Biochemist: The target is a cation transporter dimerization domain-containing protein from Lactiplantibacillus, possibly just one domain of it. The binder is an antibody Fv, numbered sequentially along each chain.

Target sequence: MQLINYSDPKVEKNYINTIQQIDGVNQVNAIDVQYSGSLVALSLVIAVSPRMTVAASFQLSERIEQVMRNQYGIIDTKVMFMPQT

Starting antibody: VH: DVQLQESGPSLVKPSQTLSLTCSVTGDSSSIFDWSWIRKFPGNRLEYMGFVDGEGNTDYNPSLKSRISITRDTSKNQYYLDLNSVTTEDTATYYCANGDLKYWGQGTLVTVSA VL: DIVLTQSPATLSVTPGNSVSLSCRASQSINSQLHWYQQKSHESPRLLIKYASQSLSGIPSRFSGSGSGTDFTLSINSVETEDFGMYFCQQSGSEPYTFGGGTKLEIK

Computed backbone of the complex, before any changes:
């Protein structure tokens, strides 16, 4: 099965807008959408407060995953956090 | 949905300590730090500082020798103490979360002899 | 401290017309500029975060643009409920600072 690395820029903009509404997300610094058959894999780099704890960042990643699953049916979301500066 | 409300005296005499409480109700699970902001007569806003979930603080340098922000997580309350006030500290005081998205109603504190 | 200069100080507009409010920073803050509305006897209300990010519950007639030092809040087809004070706020450098505000009033 071959992954497709390119996605419609409009689709990526919609995902970014959705994610940026979530409390705790400052900015989406990077997004990569990959397709494997009917499955979608999403990789994100999210800017957050430098004061965010590890526990809070884990809860935020779960919330992002839940939102993307519920709104878009995306079940494979990987989130990397970086401090906002 | 989260709600913040300031409480404390509306009148403080010069040289005294201004003490305010921010009470938080509703779902604050996504909120990690808490800030105080004040608005002077004439619509000038000043960020005063914050306290985070581990008790760490950072204060506006203009206030650093006079300000203390503390918390009581068991009561979900956050406190502002401003020492040695003068009439120039007369302002409306707000508490807010760290991103300054959720604000209390504000409480006017007048410093007058 | 980063100085945010808002212009104009007062903006008179007839409802239905569009306006733009300016905020200029004394040094680059990238996109870390946020816009607030404050009506009489109310708390500030966040309208736009990080220069251009929309927020749920804020009318779509509000939009933001800019980066670096020059930022704009646009209000398309101003409604009577929009009159009041507008502030910009920066989070790019500590301490956070606010602009002096723009009063939007009925013409």
């Amino acid at each position: 099965m071959q992954l497709i690395n390119y996605s419609d820029p409009k689709v990526e903009k919609n995902y970014i807008n959705t994610i940026q509404q979530i409390d705790g997300v400052n900015q989406v610094n990077a997004i990569d959408v990959q397709y494997s058959g009917s499955l979608v894999a999403l990789s994100l780099v999210i800017a957050v407060s430098p004061r965010m704890t590890v526990a809070a960042s884990f809860q935020l990643s779960e919330r992002i995953e839940q939102v993307m699953r519920n709104q878009y049916g995306i079940i494979d979301t990987k989130v990397m956090f970086m401090p906002q500066t | 949905d989260v709600q913040l409300q300031e409480s404390g005296p509306s009148l403080v005499k010069p040289s005294q300590t201004l003490s305010l409480t921010c009470s938080v109700t509703g779902d604050s699970s996504s909120i990690f730090d808490w800030s105080w902001i004040r608005k002077f007569p004439g619509n000038r806003l000043e960020y005063m500082g914050f306290v985070d979930g581990e008790g760490n603080t950072d204060y506006n340098p203009s206030l650093k020798s006079r300000i203390s922000i503390t918390r009581d997580t068991s009561k979900n309350q956050y406190y502002l103490d401003l020492n040695s006030v003068t009439t120039e500290d007369t302002a409306t005081y707000y508490c807010a979360n760290g991103d300054l998205k959720y604000w209390g109603q504000g409480t006017l504190v007048t410093v007058s002899a | 401290d980063i100085v945010l200069t808002q212009s104009p100080a007062t903006l008179s507009v007839t409802p239905g017309n569009s306006v733009s409010l300016s905020c200029r920073a004394s040094q680059s803050i990238n996109s870390q500029l946020h816009w607030y509305q404050q009506k009489s006897h109310e708390s500030p209300r966040l309208l736009i975060k990080y220069a251009s990010q929309s927020l749920s519950g804020i009318p779509s007639r509000f939009s933001g643009s800019g980066s670096g030092t020059d930022f704009t809040l646009s209000i398309n087809s101003v409604e009577t409920e929009d009159f009041g004070m507008y502030f910009c706020q920066q989070s790019g450098s500590e301490p956070y600072t606010f602009g002096g505000g723009t009063k939007l009033e009925i013409k």

Where is the site?

Structural biologist: It spans helices, strands and loops. The heavy chain faces target Asp23, Arg51, Met52 and Ala56, while the light chain meets an amide-rich surface including target Gln20, Gln21, Asn26, Gln27 and Gln84. Every binding outcome here, like every structure, is computed rather than measured.

Biochemist: What happens with heavy-chain Ser30Trp and light-chain Gln53Ser?

Structural biologist: Predicted binding is reduced, so the starting design remains the running best. The CDR-H1 tryptophan rests against target Asp23 and Arg63, which serine only grazes. In CDR-L2, however, shortening the glutamine removes hydrogen bonds to target Gln20 and the Asn26 backbone, which may outweigh the added packing.

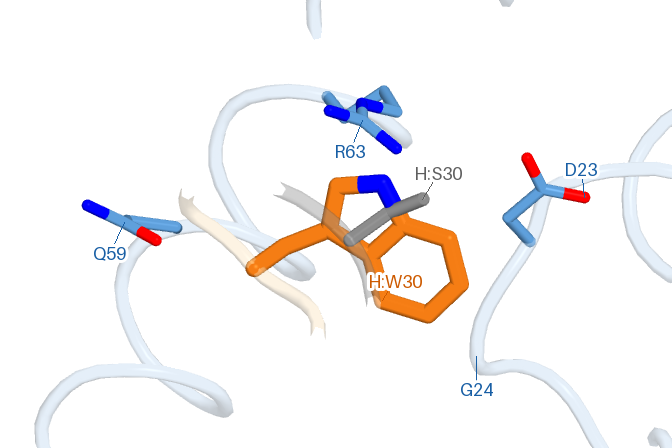
Heavy-chain Ser30Trp is shown with the old side chain in gray, the new one in orange, and target residues including Asp23 and Arg63 in blue. The close-ups each come from a single predicted structure, whose polar contacts are dashed; a bond that most other predictions lack is treated as absent in the text.

Biochemist: What about light-chain Ser31Asn/Gln32Asn?

Structural biologist: That gives a large predicted gain and becomes the running best. In CDR-L1, Ser31 hardly reaches target Gln27, whereas Asn31 hydrogen-bonds to it and to Gln84. Light-chain position 32 goes from packing against target Gln84 to hydrogen-bonding with it and the Thr85 backbone. Amides both donate and accept hydrogen bonds, which probably suits this polar patch. The pair gains even though light-chain Tyr50 loses its packing with target Gln27, and light-chain Gln53 its bond to Gln20.

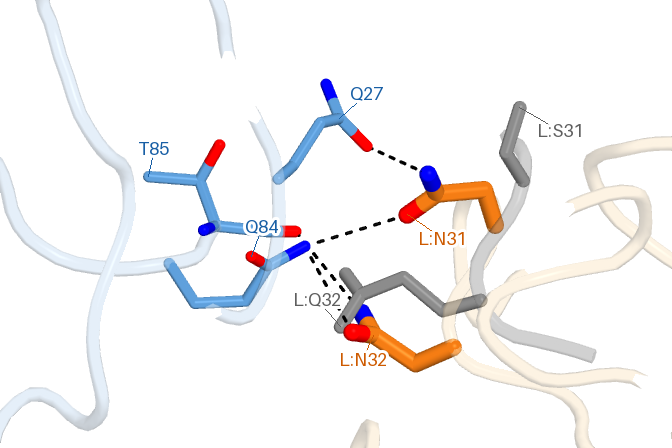
Light-chain Ser31Asn/Gln32Asn is shown with target Gln27, Gln84 and Thr85.

Biochemist: How do heavy-chain Phe32Gln and light-chain Tyr50Arg fare?

Structural biologist: This candidate is predicted to bind much more weakly. The CDR-H1 phenylalanine lies against target Met52, Ala56 and Leu60, and glutamine keeps only Ala56. The CDR-L2 arginine preserves tyrosine's contacts with target Asn26 and Gln84. Lost hydrophobic packing is a plausible cause, though the mutations cannot be separated.

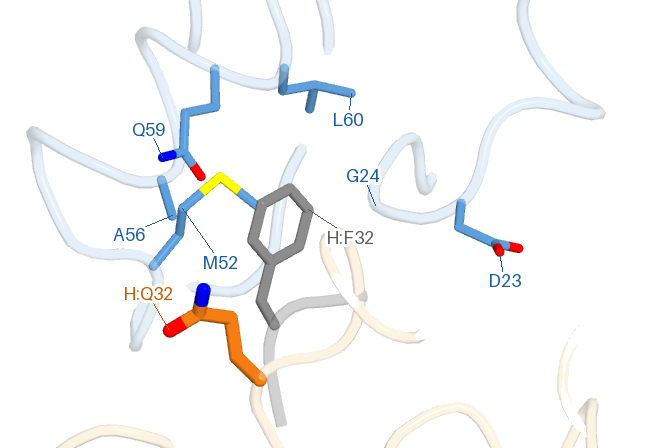
Heavy-chain Phe32Gln is shown with target residues including Met52, Ala56 and Leu60.

Biochemist: And light-chain Asn32Asp/Ser56Asp?

Structural biologist: There is a large predicted loss. Light-chain Asp32 still bonds to target Gln84 but lets go of the Thr85 backbone, perhaps because aspartate lacks the amide's donor. Neighbouring light-chain Asn30 and Asn31 also lose hydrogen bonds. In CDR-L2, Asp56 keeps its backbone bond to target Gln21 and adds packing there.

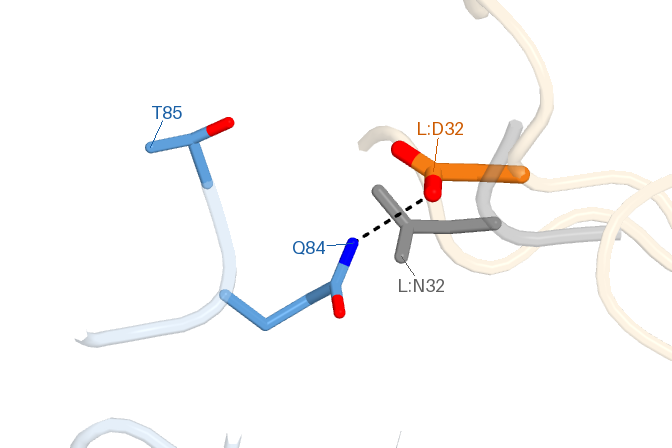
Light-chain Asn32Asp appears beside target Gln84 and Thr85.

Biochemist: What does heavy-chain Ile31Arg/Lys101Tyr do?

Structural biologist: Predicted binding is greatly reduced. In the running best, CDR-H1 Ile31 only brushes target Asp23, while CDR-H3 Lys101 forms a salt bridge with it. Removing that charge pair could be costly, but the candidate cannot be placed reliably on the target, so its contacts are unknown.

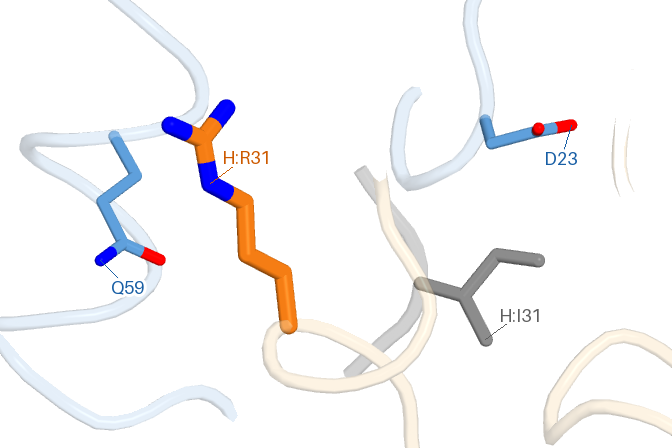
Heavy-chain Ile31Arg is laid onto the earlier design's pose, with target Asp23 and Gln59.

Biochemist: What about heavy-chain Tyr102Phe with light-chain Ser56His?

Structural biologist: They bring a predicted loss. The CDR-H3 ring still sits against target Asp23, but without its hydroxyl it cannot hydrogen-bond to the carboxylate. The histidine retains serine's backbone bond to target Gln21, making the missing hydroxyl the likelier explanation.

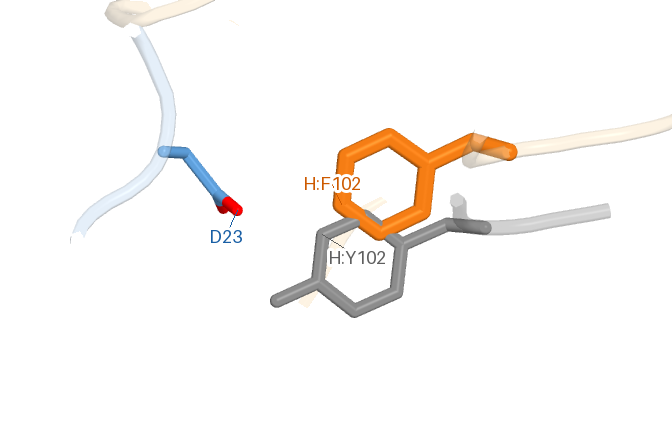
Heavy-chain Tyr102Phe is shown with target Asp23.

Biochemist: And heavy-chain Ser30Arg with light-chain Asn32Tyr?

Structural biologist: Predicted binding falls sharply. In the running best, that serine hydrogen-bonds to target Asp23, and the asparagine to target Gln84 and Thr85. Bulkier replacements may not fit these short polar links, although the modelled complex is too uncertain to show what they do.

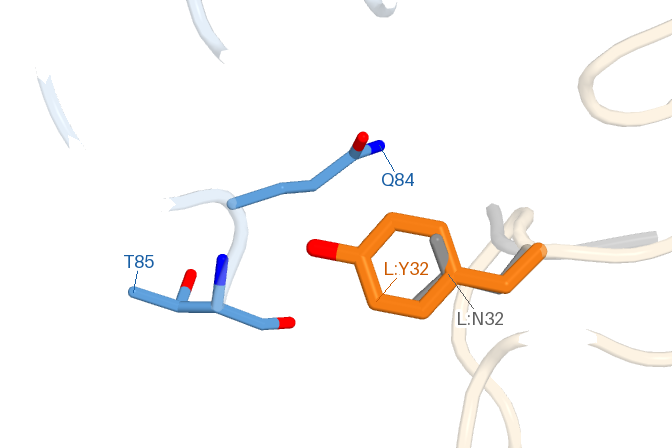
Light-chain Asn32Tyr is drawn with target Gln84 and Thr85.

Biochemist: What happens with heavy-chain Ser30Gly and light-chain Asn32Gly?

Structural biologist: The predicted loss is again large. The heavy-chain glycine merely skims target Asp23 and Gly24, and the light-chain glycine makes no lasting contact. Light-chain Asn30 and Asn31 also lose their bonds to target Thr85 and Gln84, respectively. Glycine removes the bonding groups and may also loosen the loops.

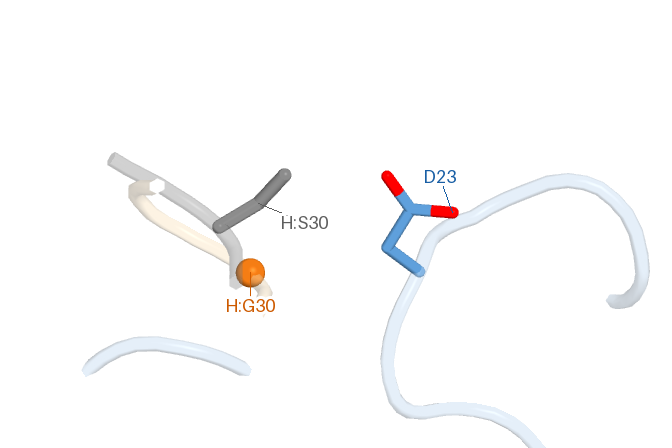
Heavy-chain Ser30Gly appears beside target Asp23.

Biochemist: How does light-chain Asn31Lys/Asn32Arg fare?

Structural biologist: It is predicted to bind far more weakly. Long, positive side chains replace the asparagines that bond to target Gln27, Gln84 and Thr85. No dependable binding arrangement emerges, so I can only infer that this patch prefers compact, neutral amides.

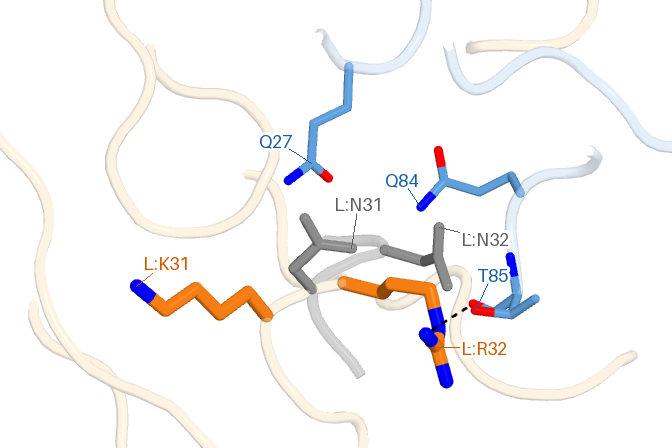
Light-chain Asn31Lys/Asn32Arg is shown with target Gln27, Gln84 and Thr85.

Biochemist: What about heavy-chain Glu54Tyr with light-chain Tyr50Asn?

Structural biologist: Predicted binding is greatly reduced. The new CDR-H2 tyrosine keeps glutamate's packing against target Thr53 and also reaches Ala55. At light-chain position 50, asparagine bonds to the target Asn26 backbone but gives up the ring's packing against Asn26 and Gln84. That loss may dominate, despite new contacts elsewhere with target Arg51.

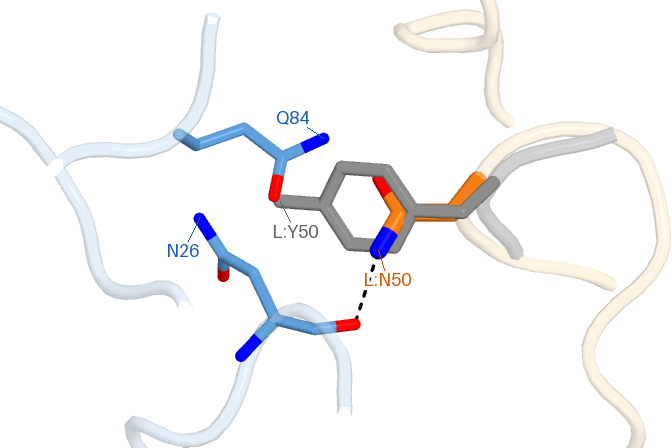
Light-chain Tyr50Asn is drawn with target Asn26 and Gln84.

Biochemist: And heavy-chain Ser29His with light-chain Asn31Tyr?

Structural biologist: This candidate is predicted to bind more weakly. The CDR-H1 position stays peripheral, trading a glancing contact with target Gln59 for one with Arg63. The tyrosine finds no stable partner, forfeiting asparagine's bonds to target Gln27 and Gln84, which probably matters more. Heavy-chain Ser30 also loses its bond to target Asp23.

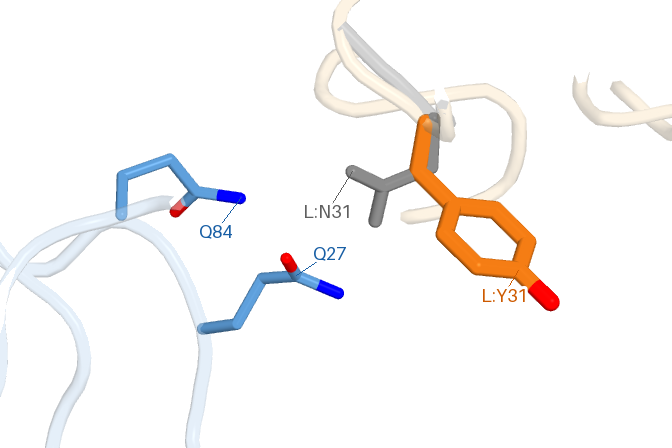
Light-chain Asn31Tyr appears with target Gln27 and Gln84.

Biochemist: What do heavy-chain Phe32Trp and light-chain Lys49Thr do?

Structural biologist: Predicted binding is reduced. Tryptophan keeps target Met52 and Ala56, leaves Leu60, and spreads onto Gly24, Ser49 and Arg51. The light-chain framework lysine hydrogen-bonds to the target backbone at Gln20 and Val25, whereas threonine holds no contact. It is presumably too short, and the broader aromatic packing apparently cannot compensate.

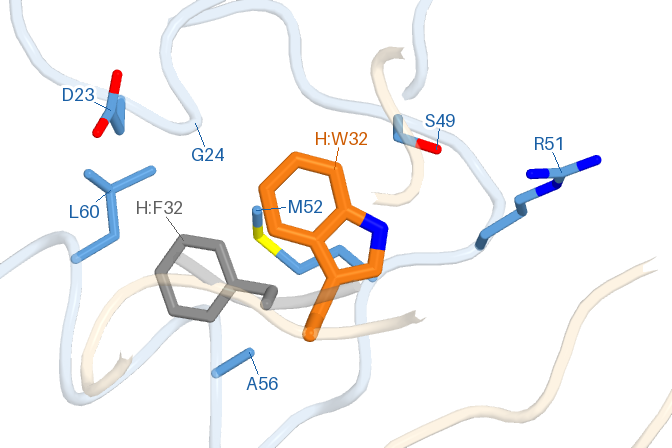
Heavy-chain Phe32Trp is shown with target residues including Gly24, Ser49, Arg51, Met52 and Ala56.

Biochemist: How about light-chain Asn30Asp/Glu94Leu?

Structural biologist: The result is a predicted loss. In the running best, CDR-L1 Asn30 bonds to the target Thr85 backbone, and CDR-L3 Glu94 lies against target Arg51 in a salt bridge. Neither replacement engages the target consistently. Aspartate lacks the amide donor and leucine lacks the charge, so either could contribute.

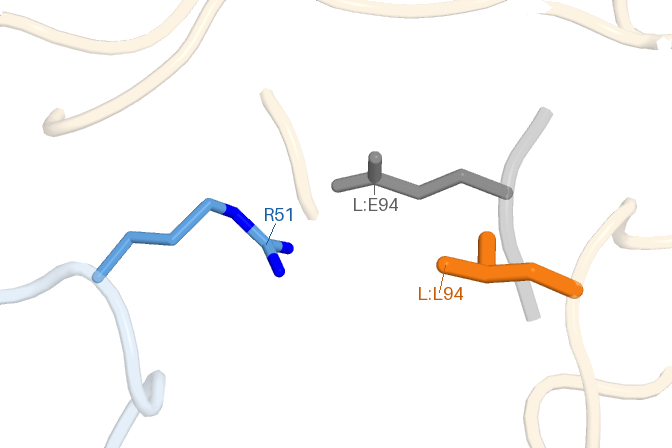
Light-chain Glu94Leu is drawn beside target Arg51.

Biochemist: And light-chain Tyr50Leu/Glu94Arg?

Structural biologist: Much weaker binding is predicted. Leucine still touches target Asn26 but loses tyrosine's hydrogen bond to it, along with the packing against Gln84. The new arginine has no settled contact, and it replaces the salt bridge to target Arg51 with a like charge that may be repelled.

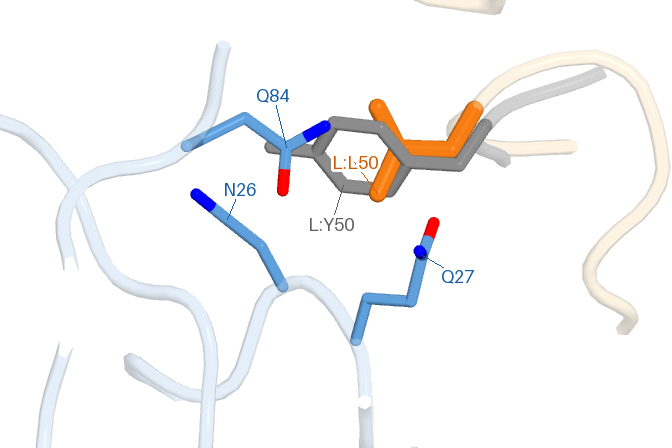
Light-chain Tyr50Leu appears with target Asn26, Gln27 and Gln84.

Biochemist: What happens with heavy-chain Asp99Phe/Tyr102Arg?

Structural biologist: Predicted binding is reduced. In CDR-H3, phenylalanine settles against target Gly24, which aspartate scarcely reaches. Arginine exchanges tyrosine's hydrogen bond and packing with target Asp23 for a salt bridge. CDR-H1 gains packing, but its Ser30 loses the bond to target Asp23. These mixed changes do not clearly explain the result.

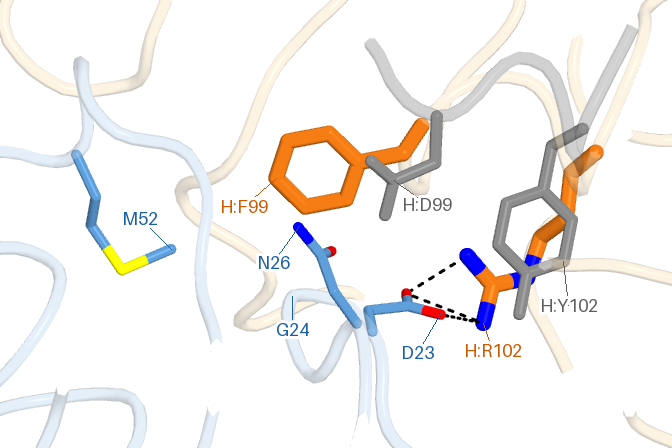
Heavy-chain Asp99Phe/Tyr102Arg is shown with target Asp23, Gly24, Asn26 and Met52.

Biochemist: How does heavy-chain Phe50Trp/Asp52Asn fare?

Structural biologist: Predicted binding is improved, and this becomes the running best. In CDR-H2, tryptophan lies against target Arg51 as phenylalanine does, while asparagine bonds to the Arg51 backbone where aspartate has no regular partner. Heavy-chain Tyr47 gains a hydrogen bond to the same arginine, and light-chain Tyr96 gains packing against it. A broader ring and a new donor may together enclose it better, though neither mutation can take sole credit.

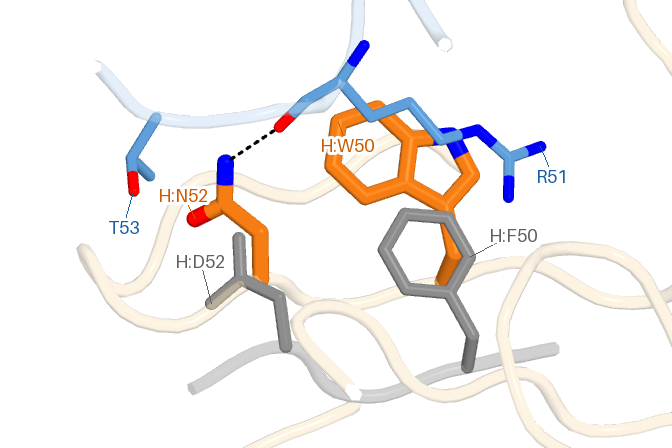
Heavy-chain Phe50Trp/Asp52Asn is drawn with target Arg51 and Thr53.

Biochemist: Which design is best overall?

Structural biologist: The one carrying light-chain Ser31Asn/Gln32Asn and heavy-chain Phe50Trp/Asp52Asn. It is predicted to bind far more tightly than the start, with a confidently modelled interface.

Final antibody: VH: DVQLQESGPSLVKPSQTLSLTCSVTGDSSSIFDWSWIRKFPGNRLEYMGWVNGEGNTDYNPSLKSRISITRDTSKNQYYLDLNSVTTEDTATYYCANGDLKYWGQGTLVTVSA VL: DIVLTQSPATLSVTPGNSVSLSCRASQSINNNLHWYQQKSHESPRLLIKYASQSLSGIPSRFSGSGSGTDFTLSINSVETEDFGMYFCQQSGSEPYTFGGGTKLEIK

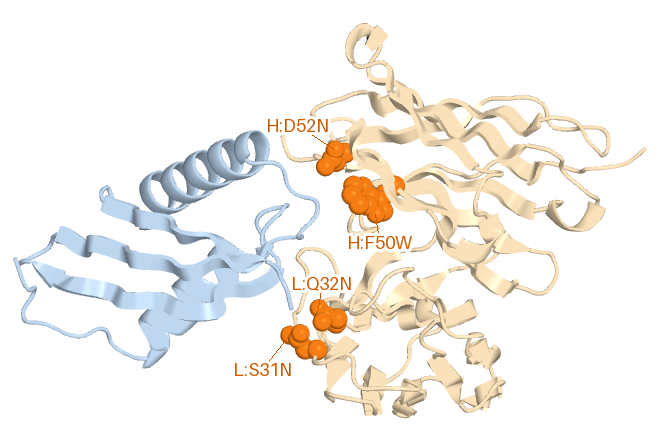
The whole final complex shows the target in pale blue, the binder in pale orange, and side chains that differ from the start as orange spheres.

Biochemist: So what does this target want from a binder?

Structural biologist: The mutations come in pairs, so individual preferences are inferences. The predictions favor asparagines at light-chain positions 30 to 32, hydrogen-bonding to target Gln27, Gln84 and the Thr85 backbone. Nearby, they favor light-chain Tyr50 for both packing and hydrogen bonding at target Asn26, with light-chain Lys49 and Gln53 long enough to reach the target backbone.

Around target Arg51, they favor the negative charges of heavy-chain Asp33 and light-chain Glu94, the rings of heavy-chain Trp50 and light-chain Tyr96, and hydrogen bonds from heavy-chain Tyr47 and Asn52. Target Asp23 is best served by the hydroxyls of heavy-chain Ser30 and Tyr102 and the charge of heavy-chain Lys101. Heavy-chain Phe32 provides hydrophobic cover for target Met52 and Ala56.

The predictions disfavor bulky, charged or glycine replacements for the CDR-L1 asparagines, removing salt-bridge partners, and losing the aromatic ring at light-chain position 50. They also disfavor extra packing that comes at the cost of existing hydrogen bonds.